# Substitutions in a minibinder against a Bacteroides nucleotidyltransferase domain protein

Target sequence: MFLLKKKQMNKILWQQYGLSEINGKRIIDVLSRFSEVQEAVLFGSRAKGNYNRGSDIDIAVKGTISKDVLSALLVAFDETVLPYFVDIVVYGHIKNLALKEHIDRIGVCIYSVP

Starting binder, 78 residues: MKGRSPAFRKAGRRLIEEARRLIARAGPEVRRLAELTIEYAEKGDIFRSLLVVGRLPPSAIDVKRALRNVMIAYQFSN

In silico complex, binder last:
């Protein structure tokens, strides 16, 4: 049961997105503390591959994400030693179809609850 | 409707006022990008607001944080 249900989710090649392995682990560690987060998708310039050194980390979260949960998640990212600004959008609240299409087509799933 | 975003709420108005106080002290390029971010957020165009806020330099982190709060308010306003 354990091995068959636990996918190798830490096989993300963070360097493809301009991030070190240590910073990738920090991102996953924050996300994993919130049971309300079912899935997290990296999008924006890092997912497209056209990022620069100072580019933000843009993450779309899926799940039962209230305003209070989103606020707590952002505080948790601010308390983590990441040298990047983290933007988070709640996927289920996105009304712009172009943004949803971008996330669906170009986004990289970086976290998913088994 | 006189061109005002219908998604604007009193909480969002206070957050925009706070961001604009920080913007008033910033250089012209930071001010231009921050105002554009607010305009897109008020329209509910979070995608374009994210693209614009991403162009702000790291030295404008206080402005970026204030704008993030504005964008949060508009994610839950409609």
């Amino acid at each position: 049961m354990f091995l068959l249900k636990k996918k190798q989710m830490n096989k993300i090649l963070w360097q493809q997105y301009g991030l070190s392995e240590i910073n990738g682990k920090r991102i996953i560690d924050v996300l994993s503390r919130f049971s309300e987060v079912q899935e997290a998708v990296l999008f924006g310039s890092r997912a497209k591959g056209n990022y620069n050194r100072g580019s933000d980390i843009d993450i779309a979260v899926k799940g039962t994400i209230s305003k209070d949960v989103l606020s707590a998640l952002l505080v948790a990212f601010d308390e983590t030693v990441l040298p990047y600004f983290v933007d988070i959008v709640v996927y289920g609240h996105i009304k712009n179809l172009a943004l949803k299409e971008h996330i669906d087509r170009i986004g990289v799933c970086i976290y998913s609850v088994p | 409707m006189k061109g005002r975003s219908p998604a604007f709420r009193k909480a969002g108005r206070r957050l925009i006022e706070e961001a604009r106080r920080l913007i008033a002290r910033a250089g012209p390029e930071v001010r231009r990008l921050a105002e554009l971010t607010i305009e897109y957020a008020e329209k509910g165009d979070i995608f374009r607001s994210l693209l614009v806020v991403g162009r702000l330099p790291p030295s404008a982190i206080d402005v970026k944080r204030a704008l993030r709060n504005v964008m949060i308010a508009y994610q839950f306003s409609n």

The site on the target, a nucleotidyltransferase domain protein from Bacteroides, was covered mainly by two binder helices. Helix 3 faced the target's Phe43 and a helical stretch bearing Ala98, Leu99 and His102. Helix 4 ran from the target's Asp56, Asp78 and Phe85, along the strand from Val86 to Val90, toward Lys67, Leu70 and His93.

All structures and binding outcomes here were computed from modelled complexes, not measured. Each candidate was built on and compared with the incumbent, meaning the best design up to that point.

## Helix 4 along the target strand

The first candidate carried L67Y, replacing a helix 4 leucine that had no stable contact with the target. It was predicted to be a much tighter binder than the starting design and became the incumbent.

The new Tyr67 only grazed target Asp87. Elsewhere, binder Ile46 settled against target Asn96 and the backbone of binder Gln75 hydrogen-bonded to target His93, while binder Ile72 and Asn78 lost their packing with target Leu70 and Lys95, respectively. The ring may have shifted how the binder sat, but its own contact did not explain so large a gain.

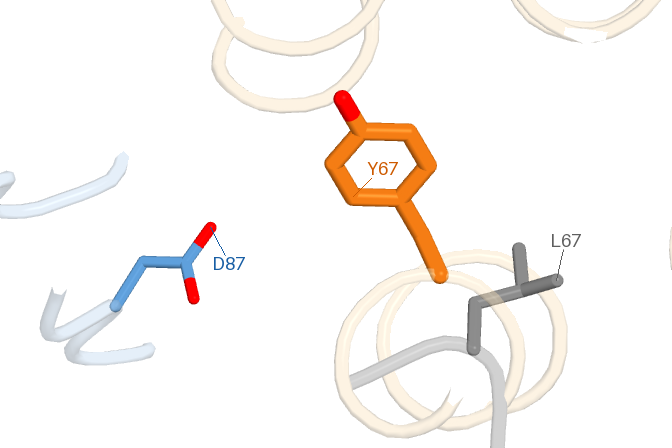
L67Y beside target Asp87, with the old side chain in gray, the new one in orange and the target in blue. Each close-up shows one of several predicted models, with close polar atoms joined by dashes; the text follows the consensus of the predictions, so the two can differ.

K64I and F76L came together. Binder Lys64 had formed a salt bridge with target Asp56 and leaned on Phe85, while binder Phe76 had nestled among target Ser66, Lys67, Leu70 and His93. The pair strongly disfavored predicted binding and was dropped. No reliable pose emerged, so there were no new contacts to inspect. Losing the charge pair, the broad aromatic surface or both could have been responsible.

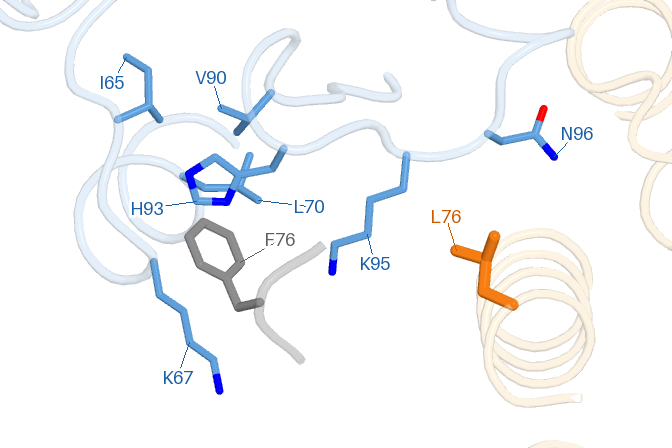
F76L laid onto the earlier design's pose, among target Lys67, Leu70, Val90 and His93.

## The patches around target Leu99 and Leu70

F47W enlarged the helix 3 ring that rested on target Ala98, Leu99 and His102. Judged against the incumbent, it diminished predicted binding and was not kept. Trp47 reached the same residues and binder Tyr74 gained contact with target Lys95, but binder Ile46 came away from target Asn96, as did binder Ile72 from target Lys67. The bulkier indole probably fitted only at some cost to packing elsewhere.

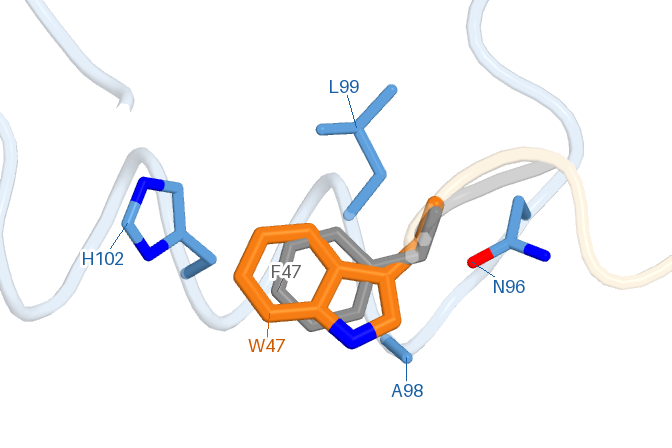
F47W against target Asn96, Ala98, Leu99 and His102.

The next candidate combined L51K with F76L. Binder Leu51 had just brushed target Gly44 and Lys48, and binder Phe76 had occupied the patch around target Leu70. This binder was expected to bind far less avidly than the incumbent, and it could not be placed with confidence. Leu76 had now appeared twice with this result, which cast suspicion on it, although it was never tested alone.

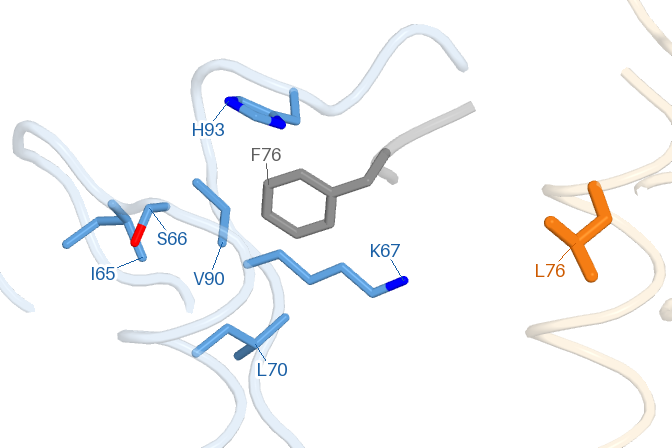
F76L superimposed on the earlier pose, near target Ser66, Lys67, Leu70 and His93.

I46K and F47D put charges on helix 3, where isoleucine had touched target Asn96 and phenylalanine had covered target Ala98, Leu99 and His102. The result was modelled as a far looser binder, with no dependable pose. A short, charged aspartate is costly to bury against alanine and leucine, which is a plausible cause, though the lysine may have contributed.

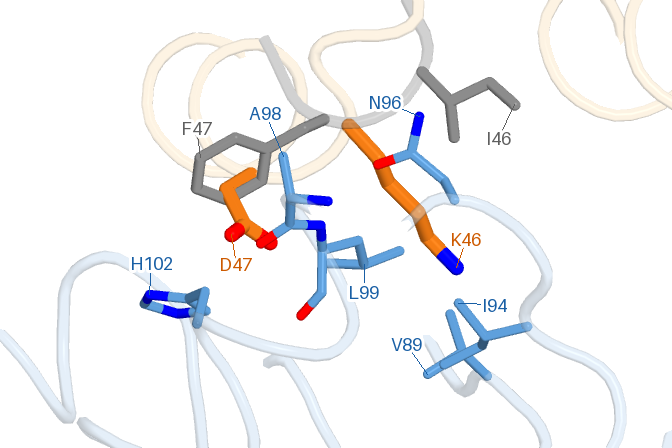
F47D and I46K laid onto the earlier pose, facing target Asn96, Ala98, Leu99 and His102.

F47M with F76E removed the binder's rings from both the target's Leu99 patch and its Leu70 patch. Together they disfavored computed binding, and the incumbent stayed. Met47 still touched target Leu99 and His102 but missed Ala98. Glu76 lay against target Lys67 and formed a salt bridge with it, giving up the rest of that patch. The new charge pair apparently did not repay the packing lost across the two sites.

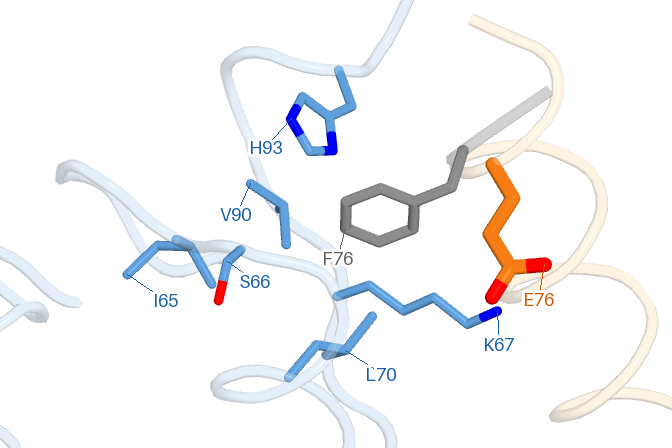
F76E with target Ser66, Lys67, Leu70 and His93.

F47A and I61V trimmed two binder side chains, the ring over target Leu99 and a helix 4 isoleucine that rested on target Phe85. Relative to the incumbent, they sharply reduced predicted binding and left no trustworthy pose. Alanine removed much more nonpolar surface than valine did, making it the likelier cause, but the effects were not separated.

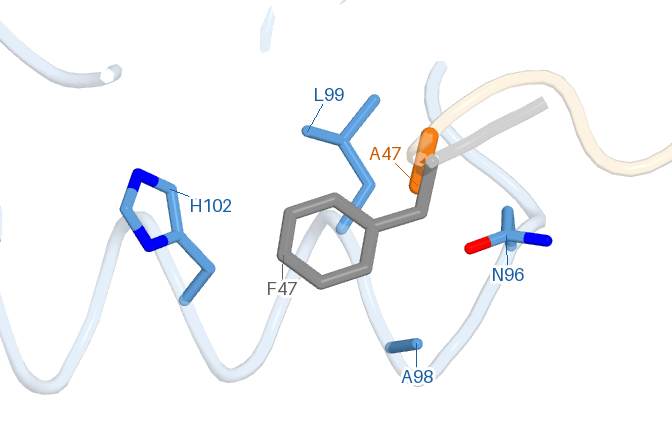
F47A overlaid on the earlier pose, opposite target Ala98, Leu99 and His102.

## Helix 3 near target Phe43 and Asn96

L50Q changed only the binder leucine that lay against target Phe43 and Leu99. The candidate was expected to bind much less avidly than the incumbent, and its placement was uncertain. Glutamine is close to leucine in size, so the likely trouble was a polar amide between hydrophobic neighbors.

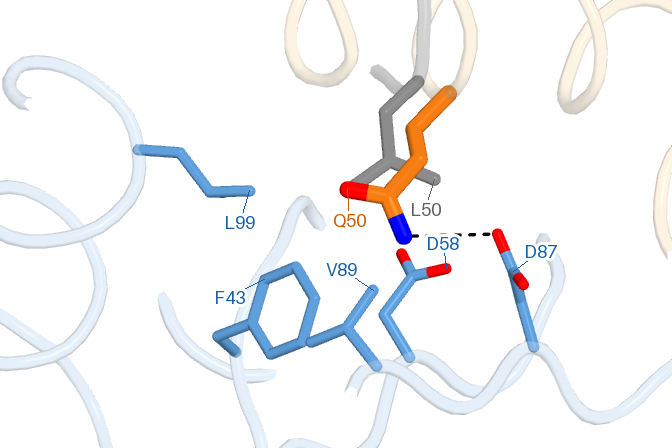
L50Q among target Phe43, Asp58, Asp87, Val89 and Leu99.

L50W replaced the same leucine, accompanied by Y74D at a helix 4 tyrosine that had hydrogen-bonded to the backbone of target Lys95 and Asn96. This was predicted to be a tighter binder, and both substitutions were carried forward.

Trp50 kept target Phe43 and Leu99, extended to Gly44, Asp58 and His102, and hydrogen-bonded to Asp58. Binder Asp74 made a backbone hydrogen bond to target Lys95, and binder Gln75 gained packing against target His93. An indole offers a wide nonpolar face plus an NH donor, which seemed well suited to a hydrophobic patch bordered by aspartate. Asp74 may still have supplied part of the gain.

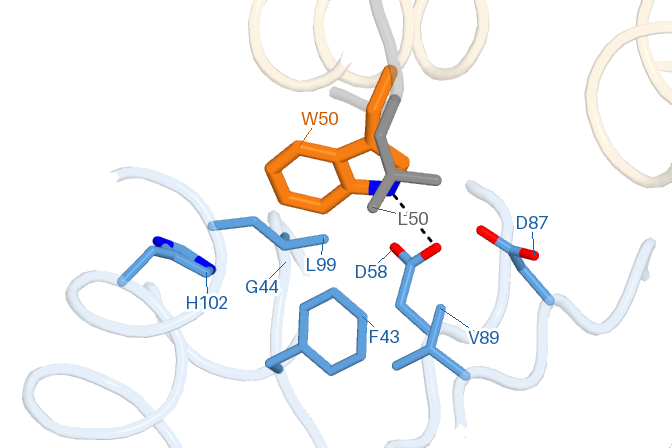
L50W with target Phe43, Gly44, Asp58, Leu99 and His102.

F47M and F76V again exchanged the binder's phenylalanines, the first lying over target Leu99 and the second now touching target Val90 as well as its earlier partners. The combination heavily disfavored modelled binding and gave no reliable pose. Even with Trp50 present, smaller hydrophobic residues apparently could not stand in for both rings.

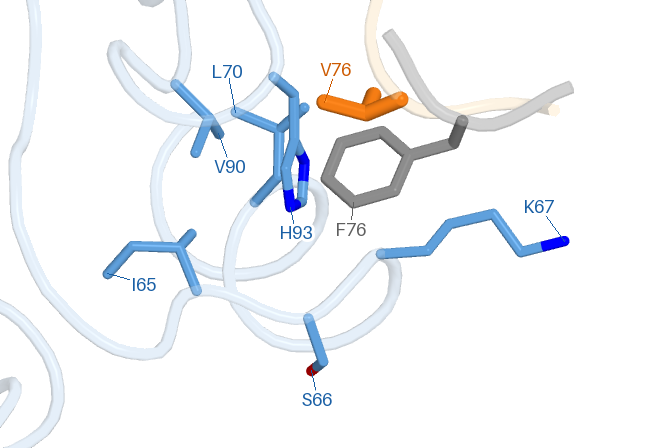
F76V beside target Lys67, Leu70, Val90 and His93.

I46T and S49L both fell in helix 3, where Ile46 by then only skimmed target Asn96 and Ser49 had no lasting target contact. Judged against the incumbent, they improved predicted binding, and both were adopted. Thr46 hydrogen-bonded to target Asn96, and binder Tyr67 now lay against target Asp87 and hydrogen-bonded to it. Leu49 still made no steady contact, but leucine favors helices more than serine does and may have steadied the binder itself. Either substitution could have carried the gain.

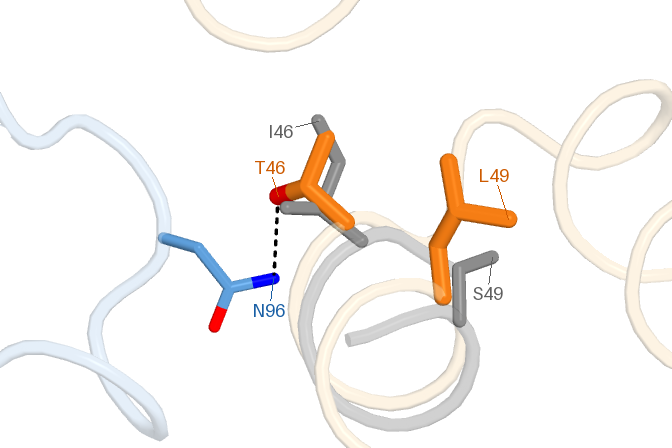
I46T and S49L, shown with target Asn96.

## Helix 4 near target Asp56, Phe85 and Asp87

K64R and R68K swapped two basic residues of the binder. Lys64 had paired with target Asp56 and touched Phe85. Arg68 had lain across target Leu74 and Phe85, with a salt bridge to Asp78 and a hydrogen bond to the Val86 backbone. The candidate was expected to bind far less avidly than the incumbent and was discarded.

Both salt bridges survived. The hydrogen bond to target Val86 disappeared and binder Ile61 left target Phe85, while binder Ile72 gained target Leu74. These modest changes did not readily explain the size of the drop, but preserving charge was evidently not enough.

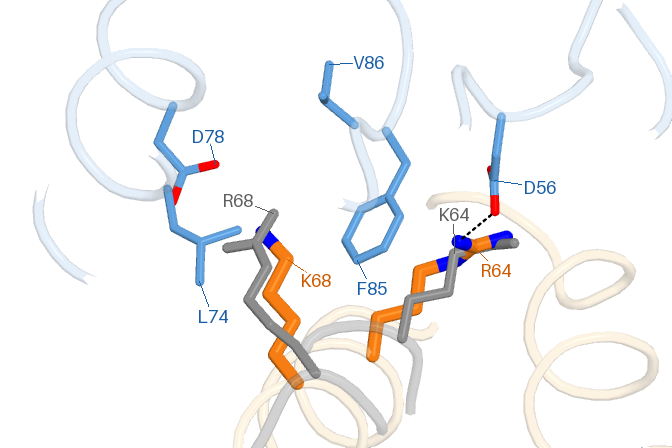
R68K and K64R facing target Asp56, Leu74, Asp78, Phe85 and Val86.

P58N and K64F replaced a binder loop proline that grazed target Gly54 and the lysine paired with target Asp56. The computed result was a much looser binder. Both new side chains gathered on target Phe85, the Asp56 salt bridge vanished, and binder Arg68 lost its own contact with that ring. Binder Thr46 also lost its bond to target Asn96. Crowding and the missing charge may both have mattered.

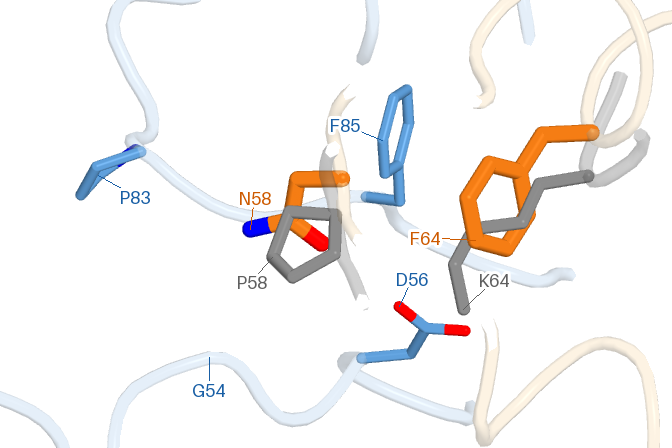
K64F and P58N near target Gly54, Asp56, Pro83 and Phe85.

Y67L restored the starting leucine in place of the tyrosine that touched and hydrogen-bonded to target Asp87. Its influence on predicted binding was about neutral, so the incumbent kept Tyr67. Leu67 made no stable contact, while binder Arg65 picked up target Phe85. The tyrosine that had helped so much at first seemed dispensable in this background.

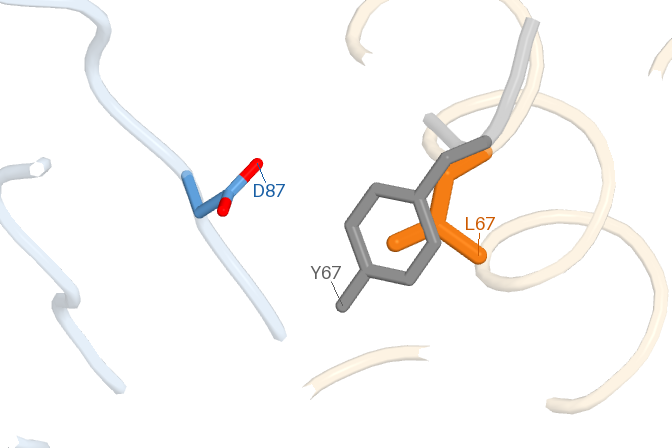
Y67L next to target Asp87.

W50L was then combined with Y67L, removing the indole that spanned target Phe43, Asp58 and His102 along with the tyrosine on target Asp87. Against the incumbent, this greatly diminished predicted binding. Leu50 reached only target Phe43 and Asp87, Leu67 had no steady partner, and binder Thr46 let go of target Asn96. Because Y67L alone had been neutral, the drop pointed to the loss of Trp50. The two aromatics may have been partly redundant, with Tyr67 mattering most when position 50 held leucine.

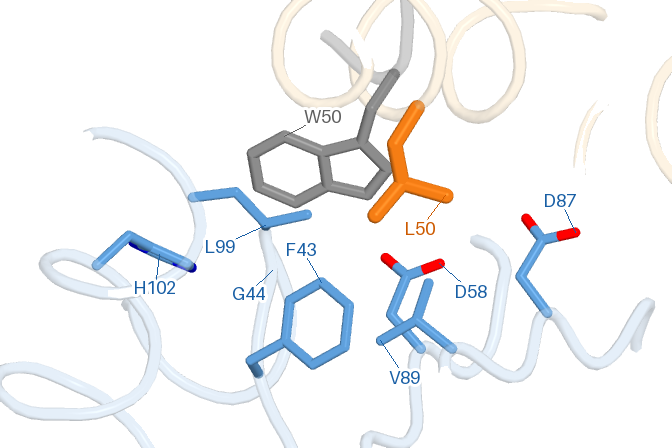
W50L among target Phe43, Asp58, Asp87, Leu99 and His102.

## Helix 4 between target Leu74 and Val90

P58S and I72E altered the binder proline near target Gly54 and the isoleucine resting on target Lys67. The candidate was expected to bind about as avidly as the incumbent and was not adopted. Ser58 had no lasting contact, while Glu72 lay against target Lys67 and Leu70 without forming a salt bridge. Its methylene groups may have supplied enough of the packing that isoleucine had provided.

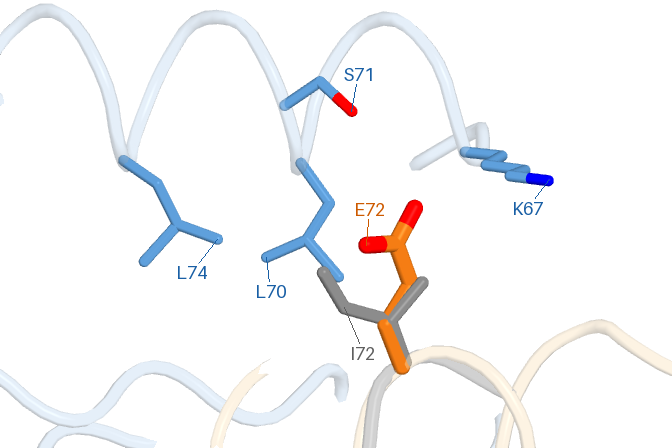
I72E alongside target Lys67, Leu70, Ser71 and Leu74.

Q75P replaced a binder glutamine that touched target Val89 and His93, hydrogen-bonded to the Val90 backbone, and used its own backbone to bond to His93. The result was predicted to be a far looser binder. Pro75 kept only a glancing contact with target His93, and binder Thr46, Trp50 and Ile61 also lost contacts, although new ones appeared elsewhere. Proline lacks the side-chain amide and tends to distort helices, so both effects probably played a part.

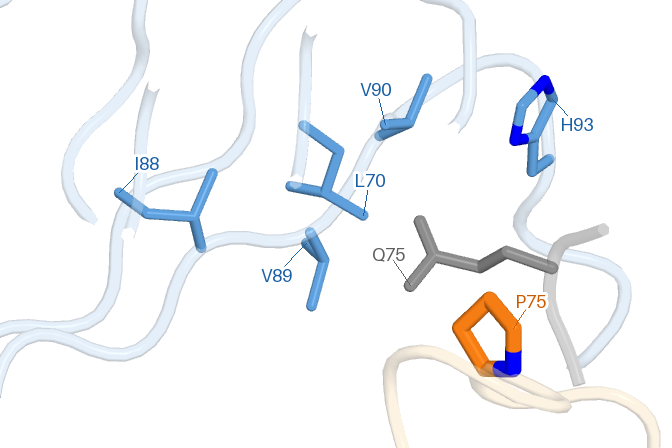
Q75P opposite target Ile88, Val89, Val90 and His93.

T46I and R68L exchanged the binder threonine bonded to target Asn96 and the arginine that engaged target Leu74, Asp78, Phe85 and Val86. The pair favored predicted binding, and this candidate became the incumbent.

Ile46 rested on target Asn96. Leu68 gave up the arginine's polar bonds but kept target Leu74 and Phe85 and added Asp87, while binder Arg65 formed a salt bridge with target Asp78. A compact hydrophobic residue may have suited this spot once a neighbor could satisfy the acid, although neither substitution was tested alone.

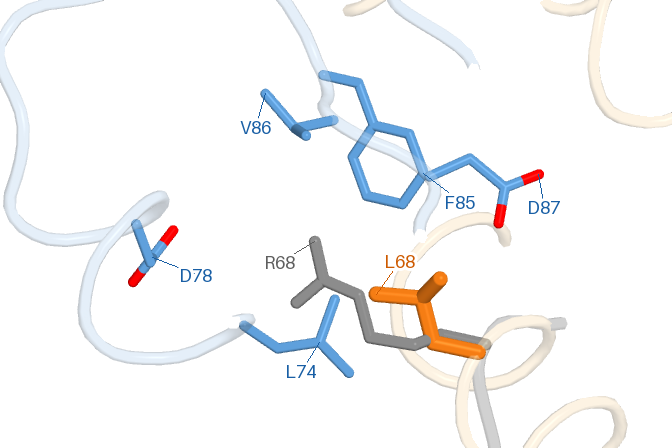
R68L with target Leu74, Asp78, Phe85, Val86 and Asp87.

## The whole interface

That candidate was the best overall and was predicted to bind far better than the starting design. It carried S49L, L50W, L67Y, R68L and Y74D, with position 46 back at isoleucine.

Final binder: MKGRSPAFRKAGRRLIEEARRLIARAGPEVRRLAELTIEYAEKGDIFRLWLVVGRLPPSAIDVKRAYLNVMIADQFSN

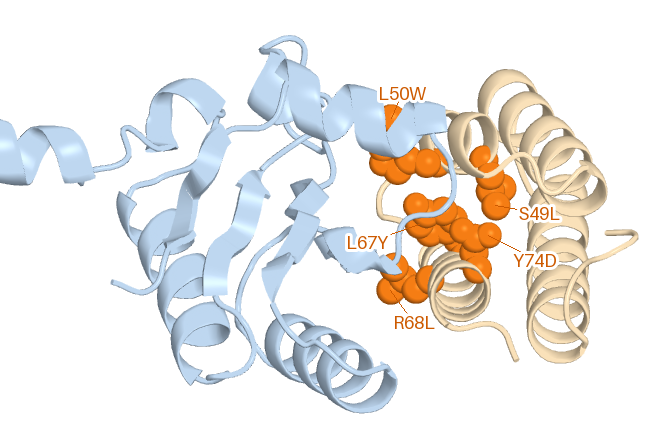
The final complex, with the target in pale blue, the binder in pale orange and side chains that differ from the start as orange spheres.

On binder helix 3, the predictions favored phenylalanine at 47 over target Ala98 and Leu99, and tryptophan at 50 to cover target Phe43 while bonding to Asp58. Isoleucine or threonine served at 46, beside target Asn96.

On binder helix 4, they favored Ile61 and Lys64 around target Phe85, with the lysine paired to target Asp56, and Leu68 against target Leu74, with binder Arg65 meeting target Asp78. Farther along, they favored glutamine at 75 to bond to the target's strand backbone and phenylalanine at 76 to fill the target's Leu70 patch. The value of binder Tyr67 depended on the background, and positions 58 and 72 tolerated the one joint change tried.

The changes to avoid, by these predictions, were glutamine at binder position 50, proline at 75 and a larger ring at 47. Every candidate that shrank or charged Phe47 or Phe76, or replaced Lys64, also fared worse, though each of those carried a second substitution.